The target is an MmcQ/YjbR family DNA-binding protein from Actinomycetes.

Target sequence: MTPEQVREFALAMPEAVEQETWGHPTFRVRDRIFASTSADGVVAIIRASKEDQAELMAADPETYDPADYFGRYGWVRAQLASADPDEIRELVVEGWRRAAPKRLVARYDGTPARTPGR

Starting minibinder sequence: MSEKERRRKREEEIELKVLEKLLDKYGIKDEKIRERMRAVVRKAVQTENYEIDVAEFAPILFFSLNARDSELREKLIKILEEIVKEISKLRKQ

The predicted pose of the binder on its target:
């Protein structure tokens, strides 16, 4: 897959903006980063959980590893040459969910109607 | 000025002093690197989730520094770990 696909997935999220930071594209919601791509387009770094990081690495260790120091905070590094676009899309959505304000996430999730007897 | 703003300003001053000591301890003399590390700490202190904010910026920091020098990268990682621990200690009190 390509870094442009990561960009498309990230910018599809509510209030997501792209901001170049220190030579790298970053994708932010309310100034909080949930994904970035390397300048050479080889990897993406995505906000995740330690549980998801461990599962991804166990299932596909050639694609996924901890994002350097901040792998202990659940950030994952993905090799875009071997990554599955559908899996990356899900990771980007979850990264956005972790970064966005809770009211915005609730709106995106489409809170079910609360009308009784429906 | 609000109490929250006074607290964050005081916390920033404390954490930047800690950062300067750590940069000196690990022999980080390059001013471009030092300024970027200060920017990371300032951003982290401005939010309620300090550990998360530091974690957001470190991948970008290492990409932007073109960290082929693995020793430099390891030193910066240790500095960031110590900063996160110091922030956590200060806020538990």
């Amino acid at each position: 897959m390509t870094p442009e696909q990561v960009r498309e997935f990230a910018l599809a999220m509510p209030e997501a903006v792209e901001q170049e930071t220190w030579g790298h594209p970053t994708f932010r919601v309310r100034d909080r980063i949930f994904a970035s791509t390397s300048a050479d387009g080889v990897v993406a770094i995505i906000r995740a959980s330690k549980e998801d990081q461990a599962e991804l690495m166990a299932a596909d260790p050639e694609t996924y590893d901890p994002a350097d120091y901040f792998g202990r905070y659940g950030w994952v590094r993905a090799q875009l040459a071997s990554a599955d676009p559908d899996e990356i899309r899900e990771l980007v959505v979850e990264g956005w969910r972790r970064a966005a304000p809770k009211r915005l996430v609730a709106r995106y999730d489409g809170t079910p109607a609360r009308t009784p007897g429906r | 000025m609000s109490e929250k703003e006074r607290r964050r300003k005081r916390e920033e001053e404390i954490e930047l002093k800690v950062l300067e000591k750590l940069l000196d301890k690990y022999g980080i003399k390059d001013e471009k690197i030092r300024e970027r590390m200060r920017a990371v700490v300032r951003k982290a202190v401005q939010t309620e989730n300090y550990e998360i904010d530091v974690a957001e910026f470190a991948p970008i920091l290492f990409f932007s520094l073109n960290a082929r020098d693995s020793e430099l990268r390891e030193k910066l990682i240790k500095i960031l770990e110590e900063i996160v621990k110091e922030i956590s200690k200060l806020r538990k009190q």

Every structure and binding outcome described here is computed, and none has been measured.

## Round 1: E51V and F63W

The starting design is our first reference. Its Glu51 only grazes the target's Tyr73, while its Phe63, also on helix 3, rests against target His24, Ser38, Val43 and Ile45 and makes a backbone hydrogen bond to His24.

There is reason to expect that E51V and F63W together weaken binding. The variant has no reliable pose, so its contacts cannot be read. Tryptophan may be too bulky for this site, but either swap could be responsible, and neither is kept.

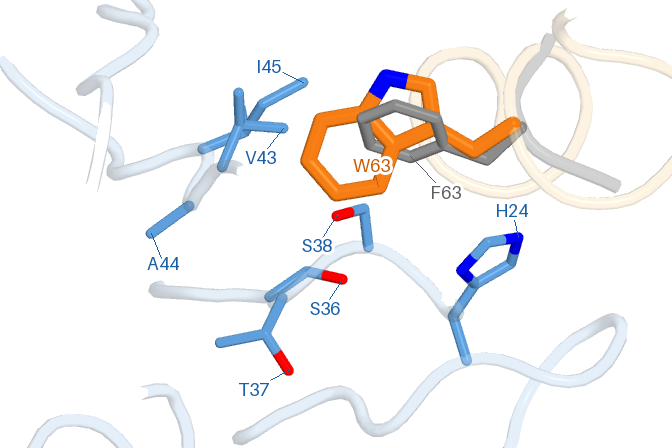
F63W, with the old side chain in gray, the new one in orange and target residues, including His24, Ser38, Val43 and Ile45, in blue. Each close-up shows one of several predicted models, with close polar atoms joined by dashes; only those that persist from model to model count as bonds in the text.

## Round 2: R36F and I77V

Arg36, on binder helix 2, lies against the target's Trp22, and Ile77, on binder helix 4, meets the target's Tyr69.

Modelled with the target, the R36F and I77V variant is seemingly a weaker binder, and it cannot be placed with confidence. A rigid ring may fit less well than arginine's flexible chain, or valine may fall short of Tyr69. The reference stands.

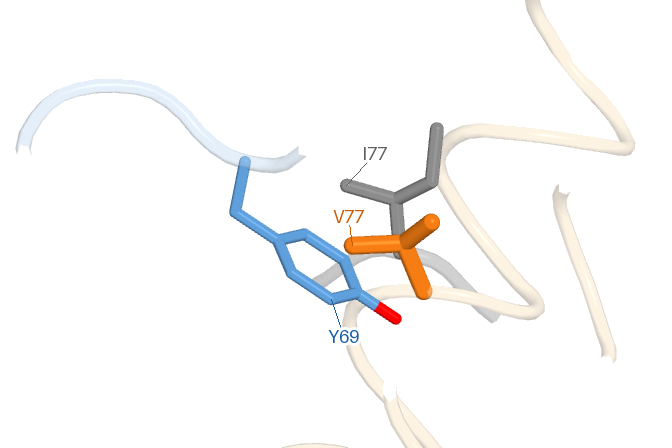
I77V beside the target's Tyr69.

## Round 3: L61Y

Leu61, on binder helix 3, also touches the target's Trp22.

Our model suggests that L61Y hinders recognition of the target. No dependable complex emerges, but a plausible reading is that the longer, polar-tipped ring does not fit the space leucine fills beside Trp22. Leucine stays.

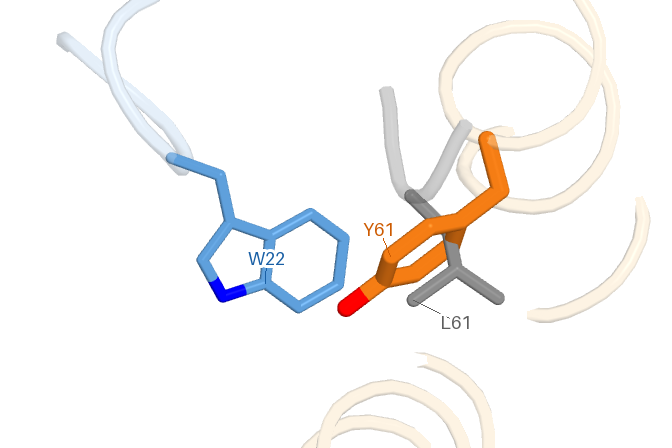
L61Y next to the target's Trp22.

## Round 4: E51Y and A58L

On binder helix 3, Glu51 brushes the target's Tyr73, and Ala58 sits against the target's Phe70.

As far as predicted binding goes, pairing E51Y with A58L is detrimental. The pose is uncertain. Both swaps add bulk, and leucine could crowd Phe70, though their effects cannot be separated. Both are dropped.

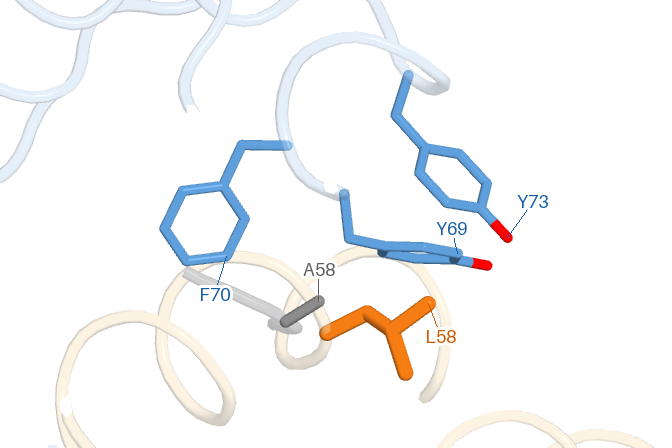
A58L with the target's Tyr69, Phe70 and Tyr73.

## Round 5: P59L

Pro59, within binder helix 3, nestles against the target's Ile45 and Phe70.

With P59L, the binder is predicted to end up binding worse, and its position on the target is unresolved. Leucine usually suits a helix better than proline, but here the compact ring, or the bend it can give a helix, may match the target's surface. Proline is retained.

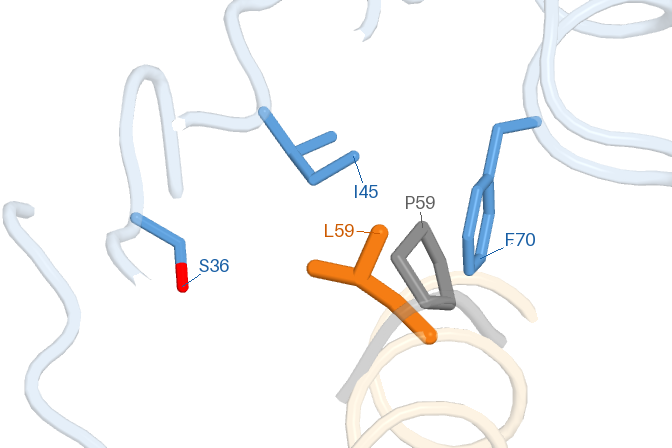
P59L among the target's Ser36, Ile45 and Phe70.

## Round 6: A55L and L80I

The binder's Ala55, on helix 3, contacts target Tyr73, and its Leu80, on helix 4, contacts target Phe70.

We can expect A55L with L80I to make binding weaker. Without a trustworthy pose, the cause is conjecture: leucine may overfill alanine's space, or isoleucine's branch near the backbone may disturb the packing of helix 4. Neither swap goes forward.

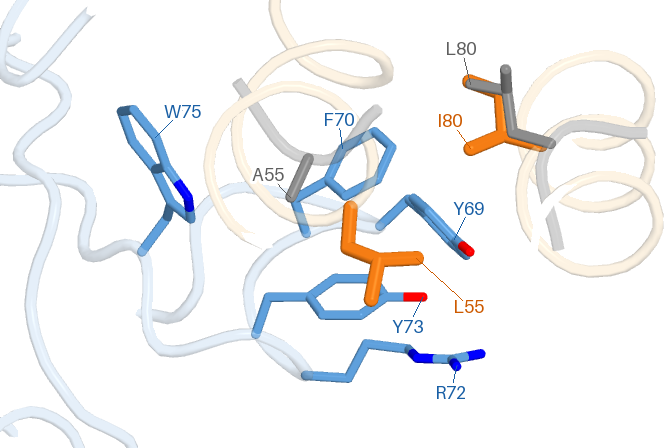
A55L and L80I laid onto the reference's pose, with the target's Tyr69, Phe70, Arg72, Tyr73 and Trp75.

## Round 7: R36F and F63I

The binder's Arg36 leans on target Trp22, and its Phe63 covers target His24, Ser38, Val43 and Ile45.

The modelled R36F and F63I variant appears to be a weaker binder, with no well-defined complex. R36F has now featured in two unfavorable pairs, but never alone, so isoleucine's shorter reach could equally be the cause. The reference is unchanged.

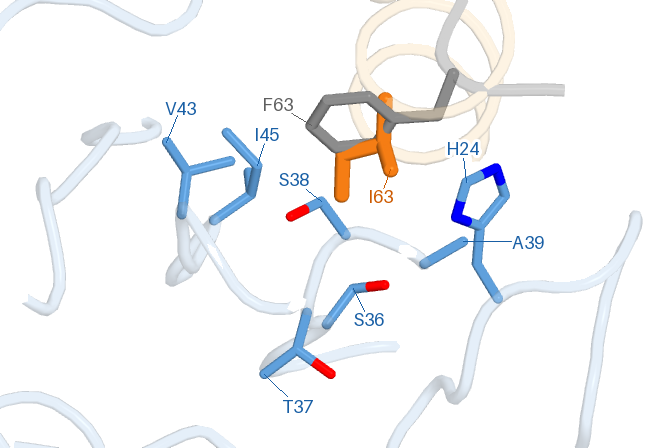
F63I facing target residues that include His24, Ser38, Val43 and Ile45.

## Round 8: F63R

This swap puts a positive charge where the binder's Phe63 meets the target's His24, Ser38, Val43 and Ile45.

The model suggests that F63R impairs recognition, and it offers no convincing pose. The target's Arg77 lies near this site, so the new arginine may be repelled as well as giving up the ring's packing. The swap is discarded.

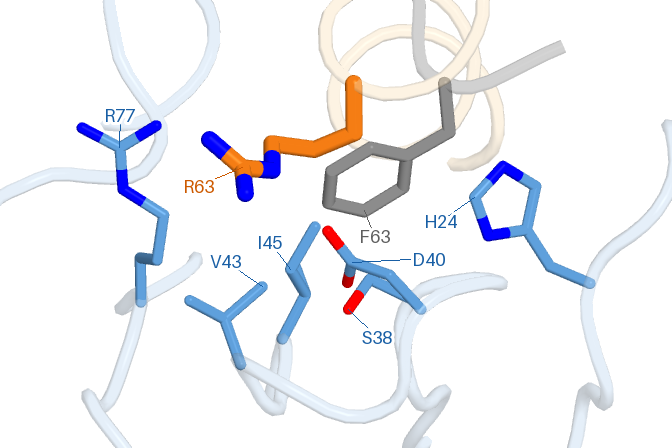
F63R with the target's His24, Ser38, Asp40, Val43, Ile45 and Arg77.

## Round 9: L80W

The binder's Leu80 reaches from helix 4 to the target's Phe70.

For computed binding, L80W is detrimental. The variant cannot be positioned reliably. The large indole may crowd Phe70 or the binder's own helices, and the starting design remains the reference.

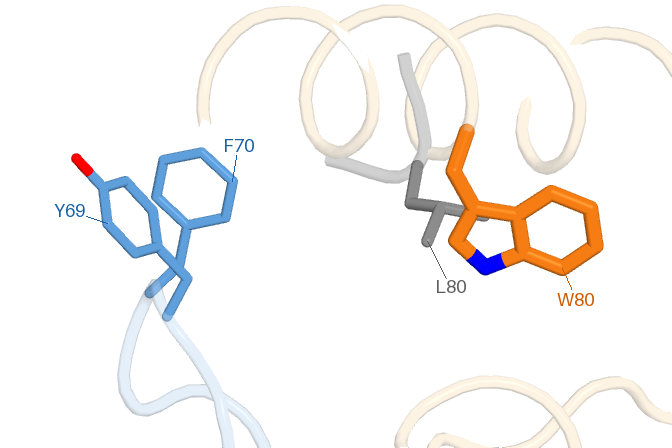
L80W near the target's Tyr69 and Phe70.

## Round 10: A39D and F63E

Ala39, on binder helix 2, scarcely reaches target Trp22. The binder's Phe63 lies across target His24, Ser38, Val43 and Ile45.

With A39D and F63E, the design is predicted to bind far better. Asp39 presses against Trp22 and hydrogen-bonds to it. Glu63 gives up His24 and Ser38, still touches Val43 and Ile45, and forms a salt bridge with target Arg77. Elsewhere, binder Ile52, Pro59 and Ser64 gain packing against target Tyr73, Ala67 and His24, respectively, while binder Ala58 leaves target Phe70 and binder Ile60 leaves target Thr21.

Glutamate probably suits this site because its methylene groups can lie on the hydrophobic patch while its carboxylate reaches the arginine. Aspartate, in turn, can accept a hydrogen bond from tryptophan's ring NH. This round cannot divide the credit, and both swaps enter the new reference.

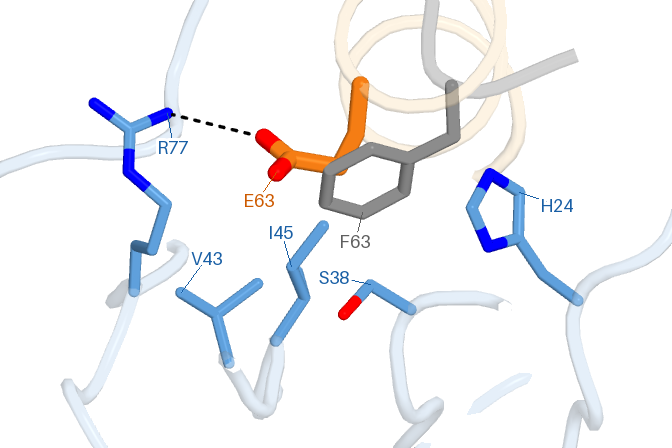
F63E with the target's His24, Ser38, Val43, Ile45 and Arg77.

## Round 11: A55V

In this reference, the binder's Ala55 is tucked against the target's Phe70 and Tyr73.

There is reason to expect that A55V makes binding much weaker. Valine touches the same rings, but the binder's Val84 loses contact with Phe70. The branched side chain may wedge the surfaces apart, a reading consistent with the pair containing A55L in round 6. Alanine stays.

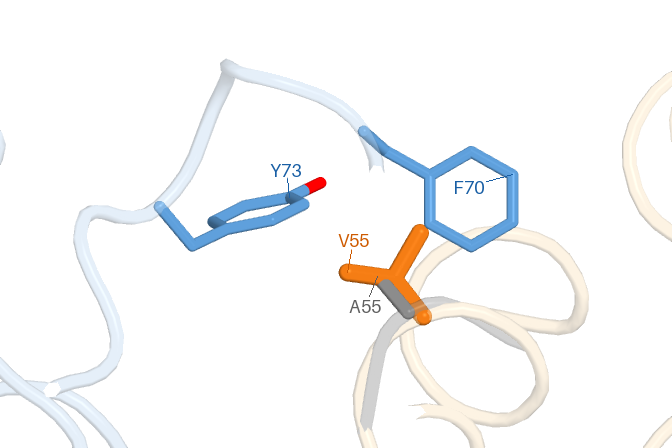
A55V beside the target's Phe70 and Tyr73.

## Round 12: E63F

The binder's Glu63 touches target Val43 and Ile45 and pairs with target Arg77. E63F restores the original ring while leaving binder Asp39 in place.

Modelled in complex, this variant is seemingly a far weaker binder. Phenylalanine contacts target His24, Thr37, Ser38, Val43 and Ile45, but the salt bridge is gone. Target Phe70 trades binder Val54 and Ala55 for Ala58 and Pro59, and binder Ile52 leaves target Tyr73.

This reversal isolates position 63 and suggests that matching Arg77's charge matters more than broad packing, which also fits the result for F63R. Glutamate is kept.

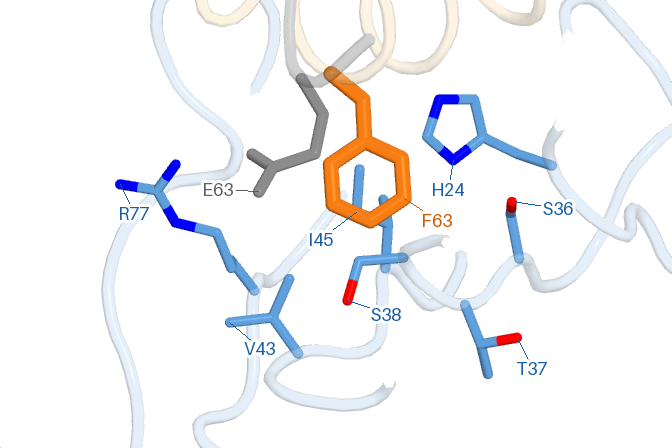
E63F amid target residues including His24, Thr37, Ser38, Val43, Ile45 and Arg77.

## Round 13: F57I

Phe57, on binder helix 3, lies against the target's Thr21, Trp22 and Ile33.

Our model suggests that F57I enhances recognition of the target. Isoleucine retains only Trp22, and binder Ile52 picks up target Arg32. Like charges also draw closer, with binder Lys43 near target Arg28 and binder Asp53 near target Asp31. These contacts do not readily explain the gain, though a smaller side chain may let the helix settle more comfortably. F57I joins the reference.

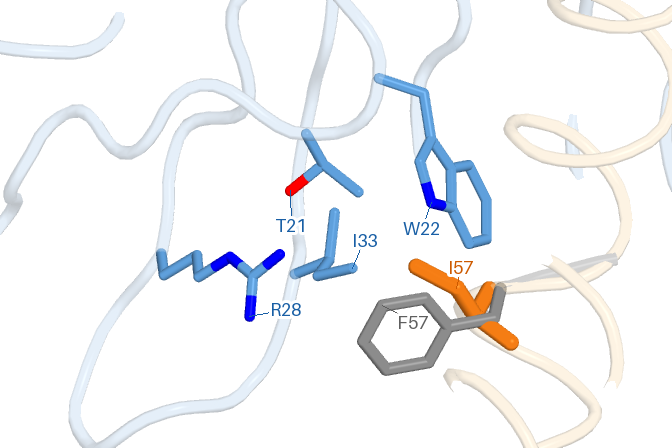
F57I with the target's Thr21, Trp22, Arg28 and Ile33.

## Round 14: R36M and L80G

The binder's Arg36 still rests on target Trp22, and its Leu80 on target Phe70.

As far as predicted binding goes, R36M with L80G is highly detrimental. Methionine keeps the Trp22 contact, whereas glycine hardly reaches Phe70. Among other shifts, binder Ile52 loses target Arg32, and binder Ser64 exchanges packing against target His24 for a hydrogen bond. Glycine removes a hydrophobic side chain and tends to destabilize helices, making it a natural suspect, but R36M cannot be cleared. Both are dropped.

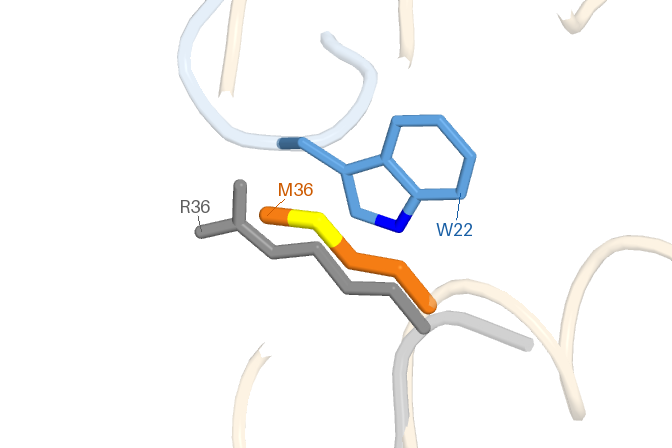
R36M alongside the target's Trp22.

## Round 15: D53S

Asp53, on binder helix 3, forms a salt bridge with target Arg32 but also sits near the negatively charged target Asp31.

With D53S, the binder ends up binding better in the model. Serine makes no lasting contact with the target, so attraction and repulsion both disappear. Binder Lys43 is also no longer close to target Arg28, while binder Ile52 and Glu56 stop packing against target Arg32 and Arg47, respectively. Relief from like charges may outweigh the lost salt bridge. D53S is carried forward.

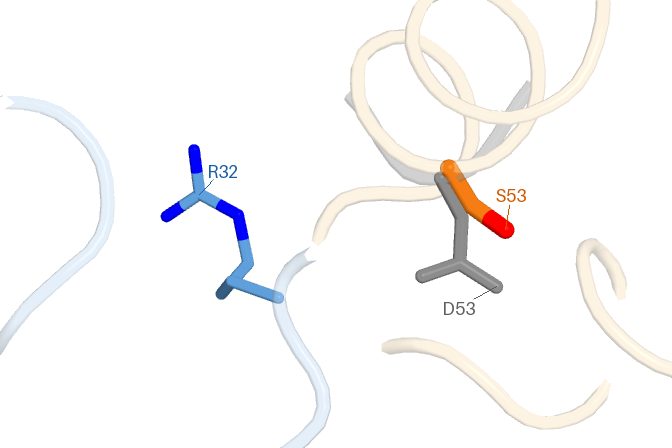
D53S near the target's Arg32.

## Round 16: F62W

Phe62, on binder helix 3, meets the target's Tyr69.

F62W is expected to weaken binding. Tryptophan still touches Tyr69 but finds no new partner, and binder Val84 parts from target Phe70, as it did with A55V. The larger ring may disturb the fit around this aromatic loop. Phenylalanine remains.

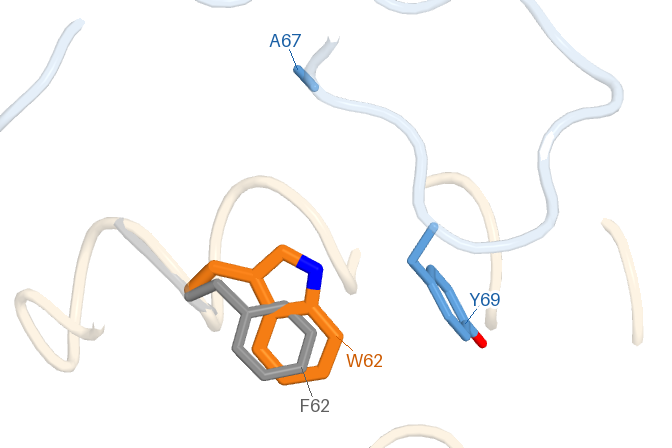
F62W with the target's Ala67 and Tyr69.

## Round 17: K43R and S64E

Lys43, on binder helix 2, forms a salt bridge with target Asp31. Ser64, on binder helix 3, touches target Trp22 and His24.

The modelled K43R and S64E variant is seemingly a stronger binder. Arg43 replaces the salt bridge with a hydrogen bond to Asp31's backbone and lies against target Ile33, although it approaches the like charge of target Arg28. Glu64 keeps serine's partners and adds a hydrogen bond to His24. The longer side chains may reach their polar partners more easily, but neither swap is tested alone. Both are kept.

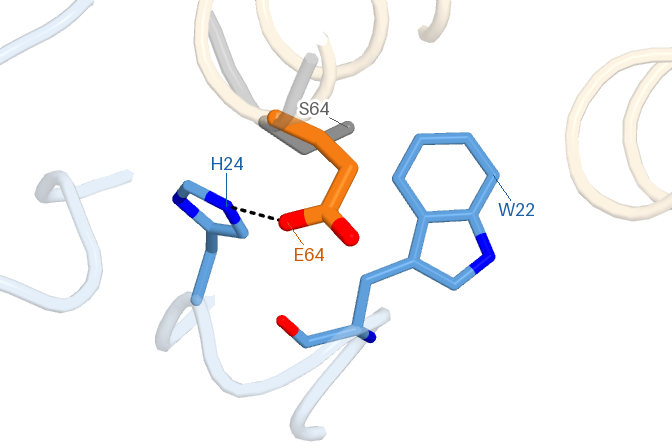
S64E beside the target's Trp22 and His24.

## What this target wants

The best design in the series carries A39D, K43R, D53S, F57I, F63E and S64E. Its interface is modelled with confidence, and it is predicted to bind far better than the start.

Final sequence: MSEKERRRKREEEIELKVLEKLLDKYGIKDEKIRERMRDVVRRAVQTENYEISVAEIAPILFEELNARDSELREKLIKILEEIVKEISKLRKQ

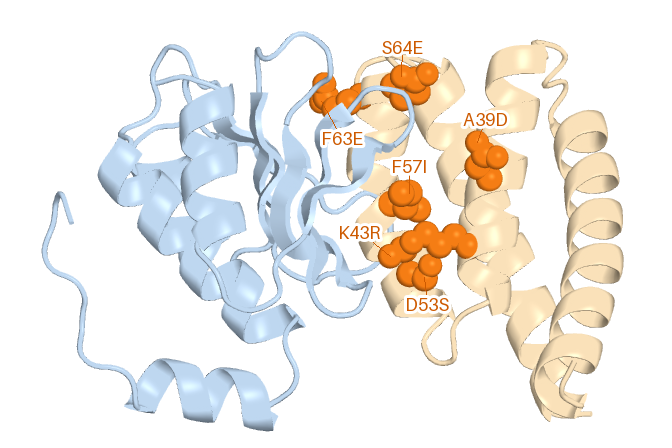
The whole final complex, with the target in pale blue, the binder in pale orange and the side chains that differ from the start as orange spheres.

Most clearly, the predictions favor glutamate at binder position 63, where it can lie against target Ile45 and pair with target Arg77. Phenylalanine and arginine are each disfavored as single swaps, while tryptophan and isoleucine appear only in unfavorable pairs.

Around the target's Trp22 and His24, they favor aliphatic packing edged with hydrogen bonds. Binder Val40, Ile57, Ile60 and Leu61 supply the packing along with Arg36, and the aromatic alternatives at 57 and 61 fare worse. Binder Asp39 and Glu64 supply the hydrogen bonds, and Arg43 adds one to the backbone of target Asp31, though each of these is supported only as part of a pair.

Against the target's Tyr69, Phe70 and Tyr73, they favor a close fit without added bulk: alanine at binder position 55, proline at 59 and phenylalanine at 62, with Val84 in reach of Phe70. Leucine is also preferred at 80, although it is not among the final design's direct contacts.

Beside the target's mixed charges at Asp31 and Arg32, they favor a small neutral serine at binder position 53, leaving binder Glu56 to pair with Arg32. The changes to avoid, according to the predictions, are a positive charge facing Arg77, an acid crowding Asp31 and larger side chains pushed against the target's aromatic loop.